The target was a MalT-like TPR region domain-containing protein from Bilateria, possibly a single domain of a larger chain. The site consisted of a helical surface, rich in aromatic and small side chains, and the loop at the end of the chain. The binder was a nanobody.

Target sequence: MYNLVHNFIRTLSLAEELGDAAVEAQACYSLGNTYTLLREYRVAEEYHARHLAAARRLQDRVGEGRACWSLGNAHAALGNHEKALYFANEHYNISKEVSFVQDGAPVA

Starting nanobody sequence: EVQLVESGGGLVQAGGSLRLFCAASGFTFSDYMMAWLRQAPGKRREWVALIFTAGITVYADSVKDRFTISRDNAKNTVSLQMNSLKPEDTAIYFCARDKYFTGPLWGQGTQVTVSS

In silico complex, binder last:
């Protein structure tokens, strides 16, 4: 876990230096998920917010959905009910726009 | 192995009520957003109601104020209270889970039929 975090932070620093929004988005997504597993929800929220911003710059609507799902979860864990509801609704709207349900599967 | 087992479906007259249940096993239930999907004859499978890990809910416009989703993390169950049922609510209803917006995984479903 510690070595993974260091590698993602190094990758994020390089992506920011080079202006590579796609690598920035992937690094922020990975860091946000890692800090969620560590139950560090304030740190996770910061990375998920950066992921959302990067996904918007890339016009990656699926990435925006992932960020909104994660932000809703993080804000709910932090007790930020109004923000949690905002992102839950954004996730729902994005899921309809990209036909997210059609990408699902039945249990094996 | 992951299991999502729906129950509580049946035939009901318009205006009536039903309560659906979903028993979940094989995963850390409290980590997942849970949902009900439905598929009417000849239509695509669609969201009905979502409930996030901390209990925040979102509803499709067509069911808002008539349906209520709830979860019990201690029992690993999800329920859907359906009131004021209409013939257009006729569908197979699926219990589903999702985490990180990666695609819902759903059970075998339970049939709800609303007669006029």
């Amino acid at each position: 876990m510690y070595n993974l975090v260091h590698n993602f932070i190094r990758t994020l620093s390089l992506a920011e230096e080079l202006g590579d929004a796609a690598v920035e988005a992937q690094a922020c997504y990975s860091l946000g998920n890692t800090y969620t597993l560590l139950r560090e929800y304030r740190v996770a929220e910061e990375y998920h917010a950066r992921h959302l911003a990067a996904a918007r710059r890339l016009q990656d609507r699926v990435g925006e959905g992932r960020a909104c799902w994660s932000l809703g979860n993080a804000h709910a864990a932090l007790g930020n009910h109004e923000k949690a509801l905002y992102f839950a609704n954004e996730h729902y709207n994005i899921s309809k726009e990209v036909s997210f349900v059609q990408d699902g599967a039945p249990v094996a | 192995e992951v299991q999502l087992v729906e129950s509580g479906g049946g035939l009901v007259q318009a205006g009536g009520s039903l309560r659906l249940f979903c028993a979940a096993s094989g995963f850390t239930f409290s980590d997942y957003m849970m949902a009900w999907l439905r598929q009417a004859p000849g239509k695509r499978r669609e969201w009905v109601a979502l409930i996030f890990t901390a209990g925040i809910t979102v509803y499709a416009d067509s069911v808002k104020d008539r349906f209520t989703i709830s979860r019990d993390n201690a029992k690993n169950t999800v329920s859907l209270q359906m009131n004021s049922l209409k013939p257009e609510d006729t569908a197979i209803y699926f219990c589903a889970r999702d985490k990180y917006f990666t695609g819902p995984l759903w059970g075998q479903g339970t049939q709800v039929t609303v007669s006029s």

Residues are numbered sequentially along each chain, not by an antibody scheme. All structures and effects on binding described here came from computation, not experiment.

In the starting model, the nanobody's CDR2 lay against target residues including A88, H91 and Y92. CDR3 reached from target N33 and W69 to the terminal loop, where framework residues also made contact. Each variant was built from the best design so far, called the baseline, and compared with it.

## Variant 1: Y100->R + F101->Y

Computationally, the binder carrying Y100->R + F101->Y bound far less favorably than the baseline, and no reliable pose emerged. In CDR3, Y100 had packed against target N33 and W69, while F101 had occupied a pocket formed by target V62, G65, R66, H91, S95, V98 and F100. A positive charge near target R66 or a hydroxyl in this partly nonpolar pocket could have been costly, but the two effects could not be separated.

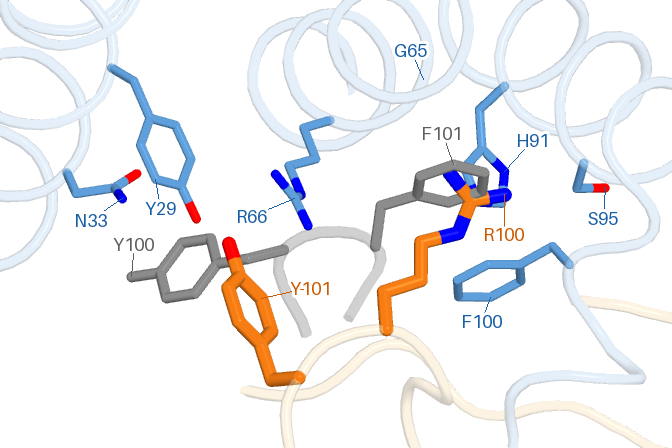
Binder mutations Y100->R + F101->Y are overlaid on the baseline pose, with old side chains gray, new ones orange and target residues, including N33, R66 and H91, blue. The close-ups each come from a single predicted structure, whose polar contacts are dashed; a bond that most other predictions lack is treated as absent in the text.

## Variant 2: Y100->D

In the Y100->D variant, the predicted bond with the target was much weaker than in the baseline. The model could not place the binder with confidence. Aspartate is too short to reproduce the tyrosine's packing on target N33 and W69, and in this sequence background nothing appeared to compensate.

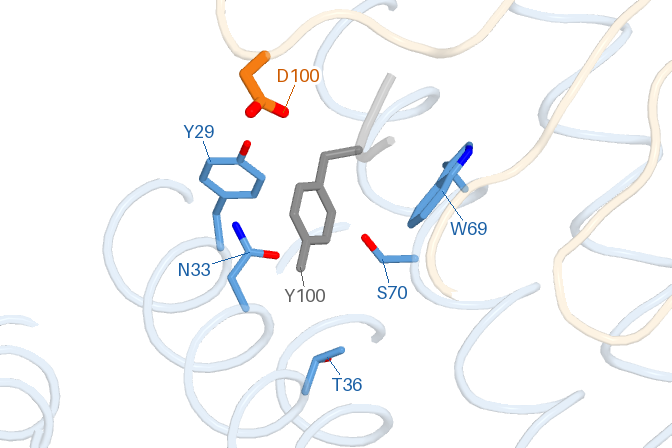
Binder Y100->D is overlaid on the baseline pose near target Y29, N33 and W69.

## Variant 3: F52->Y + V58->I

Given F52->Y + V58->I, predicted binding rose. In CDR2, F52 had packed on target W69, A88 and H91. Tyrosine kept the last two contacts and added hydrogen bonds to H91 and the backbone of A88. The larger I58 retained valine's contacts with target A88 and Y92 and also reached N89, although binder F101 lost contact with target V98. Either mutation could have supplied the gain, and both entered the baseline.

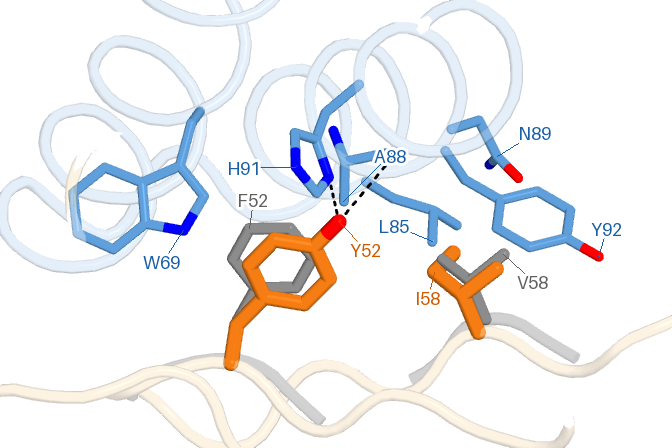
Binder F52->Y + V58->I is shown with target A88, N89, H91 and Y92.

## Variant 4: Y52->E + L105->W

Y52->E + L105->W left the modelled hold on the target far looser, with no dependable pose. Glutamate replaced the ring that had packed and hydrogen-bonded at target A88 and H91. In CDR3, tryptophan added bulk where leucine had rested on target A105 and V107. Either lost packing or crowding could account for the result.

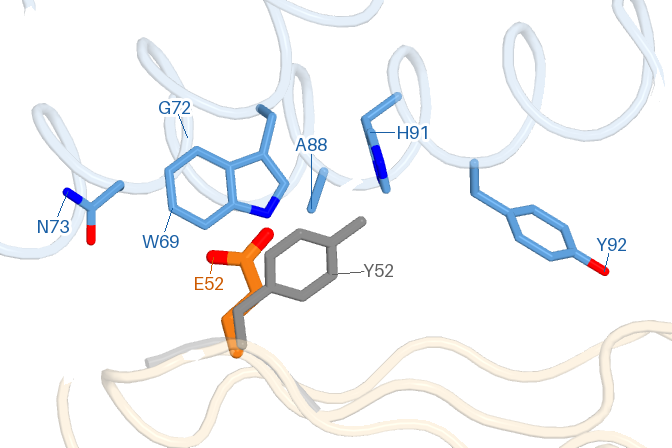
Binder Y52->E is overlaid on the baseline pose near target W69, A88 and H91.

## Variant 5: D31->E + I56->V

The binder carrying D31->E + I56->V was computed to bind comparably to the baseline. Position 31 in CDR1 only grazed target W69 with either acid. In CDR2, the shorter V56 kept target L85 but lost A84, while binder A54 gained a contact with target A76. These small changes may have offset each other, and neither mutation was kept.

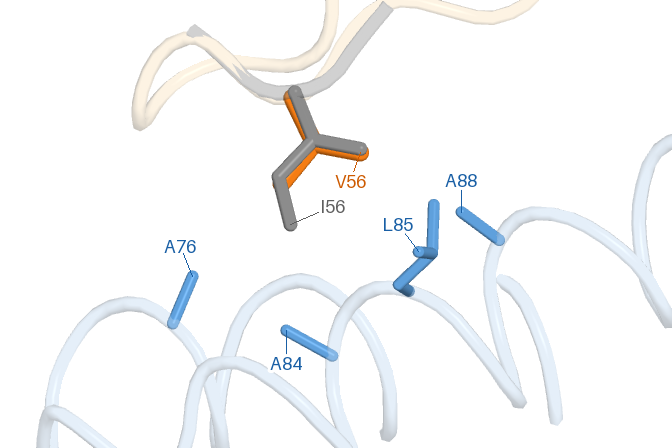
Binder I56->V is shown with target A76, A84 and L85.

## Variant 6: T53->M + I58->R

With T53->M + I58->R, the predicted association was much weaker, and the pose was uncertain. T53 in CDR2 had hydrogen-bonded to target N73, a role that methionine fills poorly. Arginine put a long, charged chain where I58 had packed on target A88, N89 and Y92. Either change might have disrupted the CDR2 contact surface.

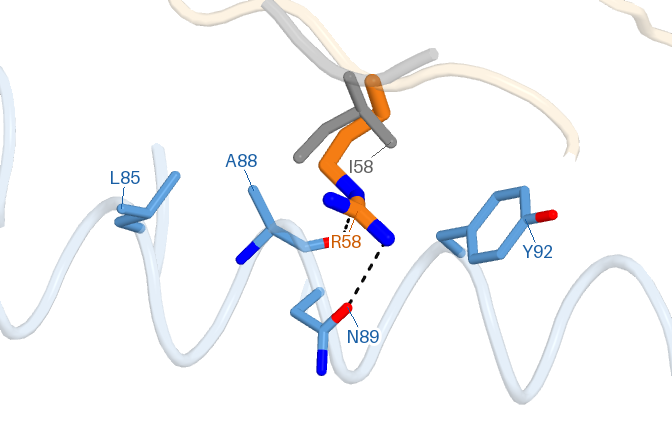
Binder I58->R is shown with target A88, N89 and Y92.

## Variant 7: D98->P + F101->L

Given D98->P + F101->L, computed binding dropped sharply, leaving no trustworthy pose. Binder D98 had packed on target F100, and proline may have distorted CDR3 there. Leucine kept position 101 nonpolar but lacked the broad ring that had spanned the pocket from target V62 to H91. The share of each mutation was unknown.

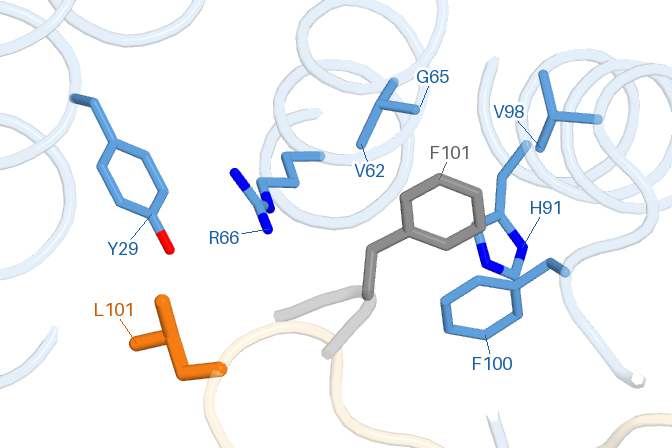
Binder F101->L is overlaid on the baseline pose among target V62, R66, H91 and F100.

## Variant 8: K99->I + P104->T

K99->I + P104->T made the predicted grip much looser, and no clear binding arrangement was found. Binder K99 had packed on target W69. Binder P104 had packed on target F100, V101 and G104 and formed a backbone hydrogen bond with target A105. Branching at position 99 might have strained CDR3, or the threonine hydroxyl might have suited its nonpolar neighbors poorly.

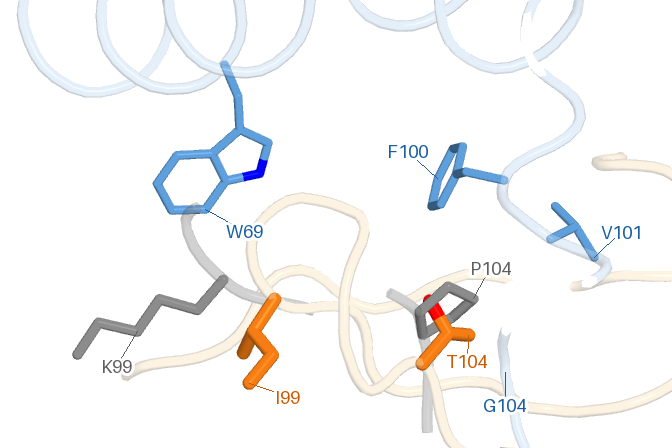
Binder K99->I + P104->T is shown with target W69, F100, V101 and G104.

## Variant 9: Y59->F + Y100->D

Computationally, the binder carrying Y59->F + Y100->D bound more favorably than the baseline. Position 59 in CDR2 made only marginal contact with target Y92 before and after. D100 gave up the tyrosine's packing on target N33 and W69, but both it and binder F101 gained backbone hydrogen bonds involving target R66. An acid is also a plausible electrostatic partner for that arginine.

Both mutations were carried forward. Y100->D had fared badly in variant 2, so its effect apparently depended on Y59->F, on the earlier mutations at positions 52 and 58, or on both.

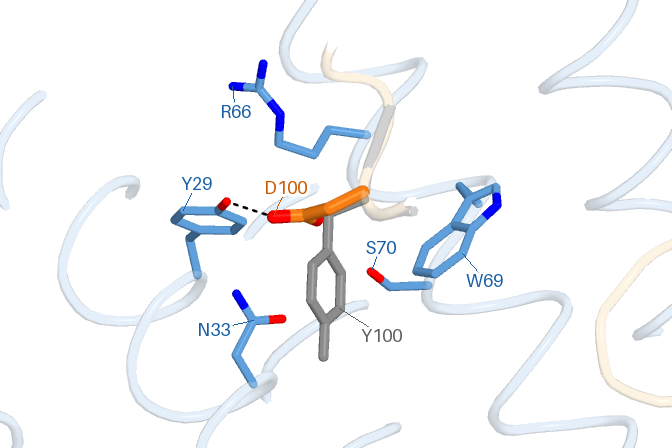
Binder Y100->D is shown with target Y29, N33, R66 and W69.

## Variant 10: Y52->N

In the Y52->N variant, the modelled bond with the target was far weaker, with no convincing pose. In the baseline, Y52 packed on target W69, A88 and H91 and hydrogen-bonded to the last two. Asparagine can form hydrogen bonds, but it was probably too short to reach these partners or fill the ring's space.

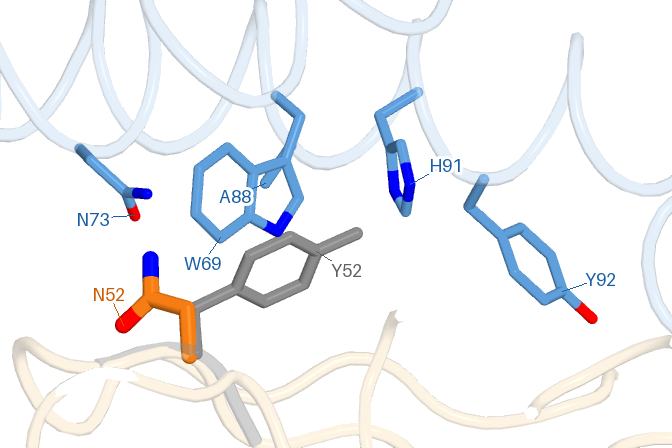
Binder Y52->N is overlaid on the baseline pose near target W69, A88 and H91.

## Variant 11: G103->T

Predicted binding fell steeply with G103->T. This CDR3 glycine had only brushed target F100 and G104, and threonine made no persistent contact. Elsewhere, binder R45 and P104 lost their packing on target V101, and binder F101 lost its hydrogen bond to target R66. These scattered losses suggested that glycine allowed a loop shape that a branched residue could not adopt.

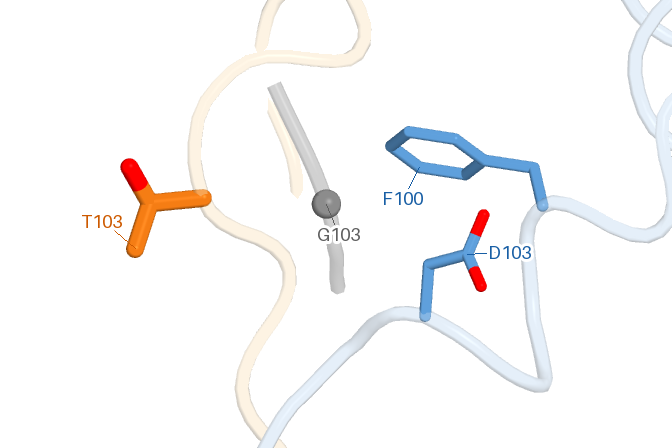
Binder G103->T is shown with target F100 and D103.

## Variant 12: I58->H + F101->L

I58->H + F101->L greatly loosened the computed hold on the target, and the binder's placement was unreliable. Histidine put a polar ring where isoleucine had fitted against target A88, N89 and Y92. Leucine again offered less surface to the pocket around binder position 101. Both variants containing F101->L had now done poorly, although neither tested it alone.

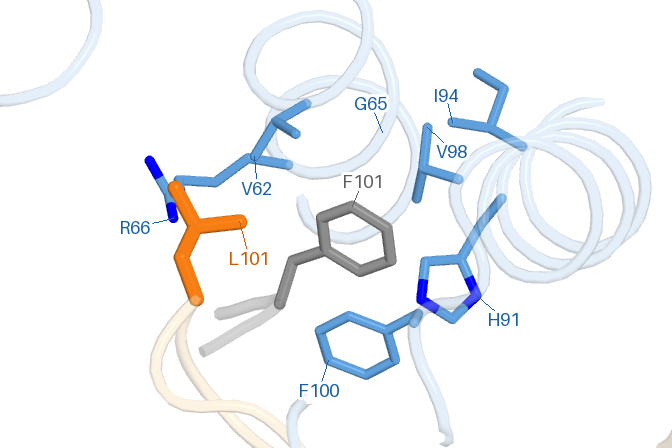
Binder F101->L is overlaid on the baseline pose among target V62, G65, R66 and H91.

## Variant 13: F101->P

The binder carrying F101->P was predicted to bind far less favorably than the baseline and yielded no credible pose. Proline removed the aromatic ring from the pocket lined by target V62, H91, V98 and F100. It also constrains the backbone and lacks an amide hydrogen, so it may have disturbed the backbone hydrogen bond to target R66.

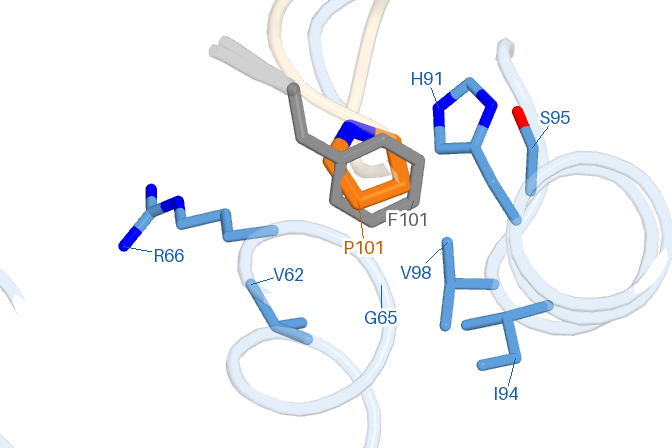
Binder F101->P is shown with target V62, R66, H91 and V98.

## Variant 14: P104->V

In the P104->V variant, the predicted bond was about as strong as in the baseline. Valine kept the packing on target F100 and the backbone hydrogen bond with target A105, but lost target V101 and G104. Binder D100 gained contact with target W69, while binder W47 lost target F100. The proline ring thus appeared dispensable, but valine offered no advantage and was not kept.

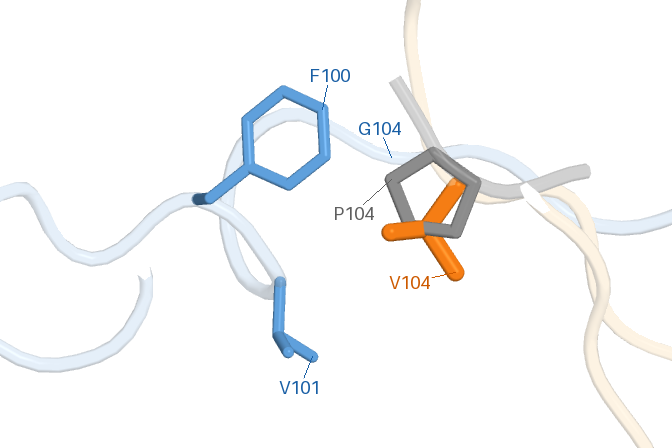
Binder P104->V is shown with target F100, V101 and G104.

## Variant 15: Y52->Q

Given Y52->Q, modelled binding dropped heavily, and the pose could not be established. Glutamine reaches farther than asparagine, but it too lacks a flat aromatic face to lay against target W69, A88 and H91. Together, the two amides suggested that hydrogen-bonding ability could not replace the ring.

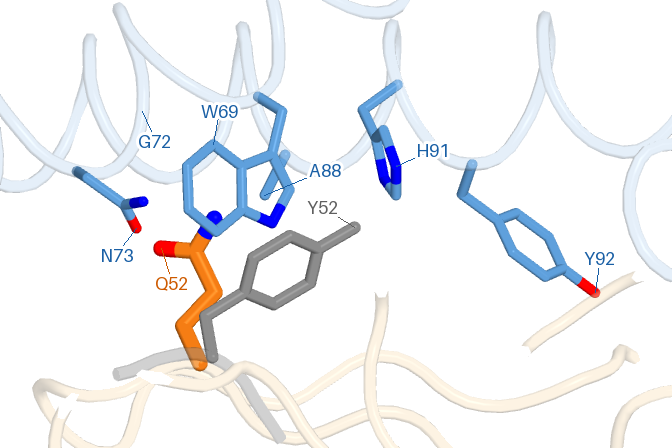
Binder Y52->Q is overlaid on the baseline pose near target W69, A88 and H91.

## Variant 16: K99->W

K99->W left the predicted hold far looser, without a well-defined pose. The lysine's only packing partner had been target W69, and that one contact did not readily explain so large an effect. The rigid indole may have crowded the interface or reshaped CDR3.

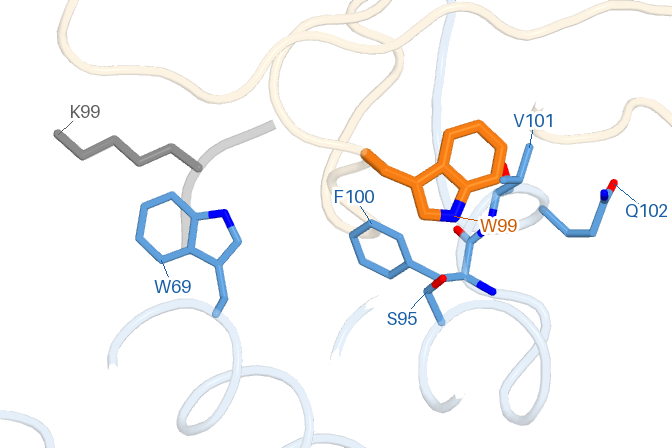
Binder K99->W is overlaid on the baseline pose near target W69, S95 and F100.

## Variant 17: Y52->H + F101->Y

Computationally, the binder carrying Y52->H + F101->Y bound much less favorably and could not be positioned reliably. Both positions stayed aromatic, but histidine was probably too short to reproduce the tyrosine's hydrogen bonds to target A88 and H91. As in variant 1, Y101 brought a hydroxyl to a pocket that may have had no room for it. Neither explanation was tested separately.

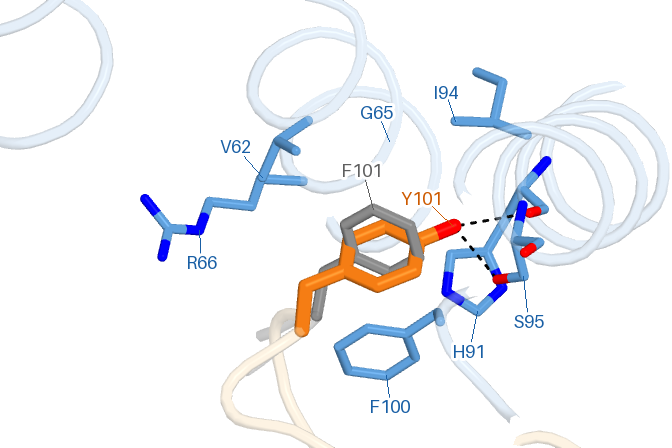
Binder F101->Y is shown with target V62, G65, R66 and H91.

## Variant 18: P104->L

In the P104->L variant, the predicted bond with the target was stronger than in the baseline. Leucine kept the packing on target F100 and V101 and the backbone hydrogen bond with target A105. It lost target G104, and binder K99 no longer packed on target W69. With no new partner, the contacts did not explain the gain, although leucine may have covered the two nonpolar side chains more fully than proline or valine. The mutation was kept.

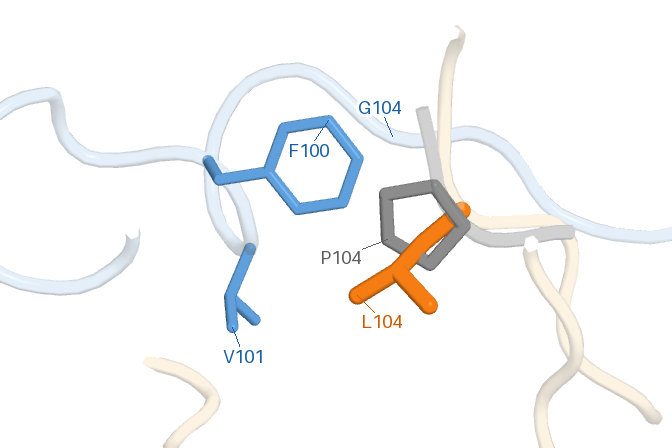
Binder P104->L is shown with target F100, V101 and G104.

## The final design

Variant 18 was the best design overall, carrying F52->Y + V58->I + Y59->F + Y100->D + P104->L. It was predicted to bind far better than the starting nanobody, and its interface was modelled with confidence.

Final nanobody sequence: EVQLVESGGGLVQAGGSLRLFCAASGFTFSDYMMAWLRQAPGKRREWVALIYTAGITIFADSVKDRFTISRDNAKNTVSLQMNSLKPEDTAIYFCARDKDFTGLLWGQGTQVTVSS

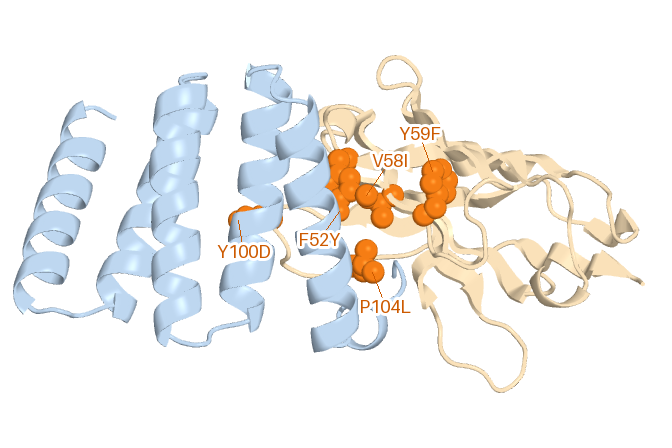
The final complex is shown with the target pale blue, the binder pale orange and the side chains that differ from the start as orange spheres.

## What the target wants from a binder

On the helical surface, the predictions favored two aromatic anchors. Binder Y52 packed on target W69, A88 and H91 while hydrogen-bonding to the last two, and binder F101 filled the pocket bounded by target V62, R66, H91 and F100. Beside them, the favored design had a nonpolar isoleucine at position 58, against target A88, N89 and Y92. Aspartate at binder position 100 contacted target Y29 and R66 in the final model, but was favored only in the company of the CDR2 mutations.

At the target's terminal loop, the predictions favored leucine at binder position 104, over target F100 and V101, with glycine retained at binder position 103. Backbone hydrogen bonds from binder L104 and W106 secured this loop, and framework residues L37, R45 and W47 packed on target V101. The framework contacts were never tested by mutation.

The predictions argued most directly against amides at binder position 52, proline at 101, threonine at 103 and tryptophan at 99. Glutamate or histidine at 52, arginine or histidine at 58, and leucine or tyrosine at 101 also accompanied large predicted losses, though always alongside a second mutation.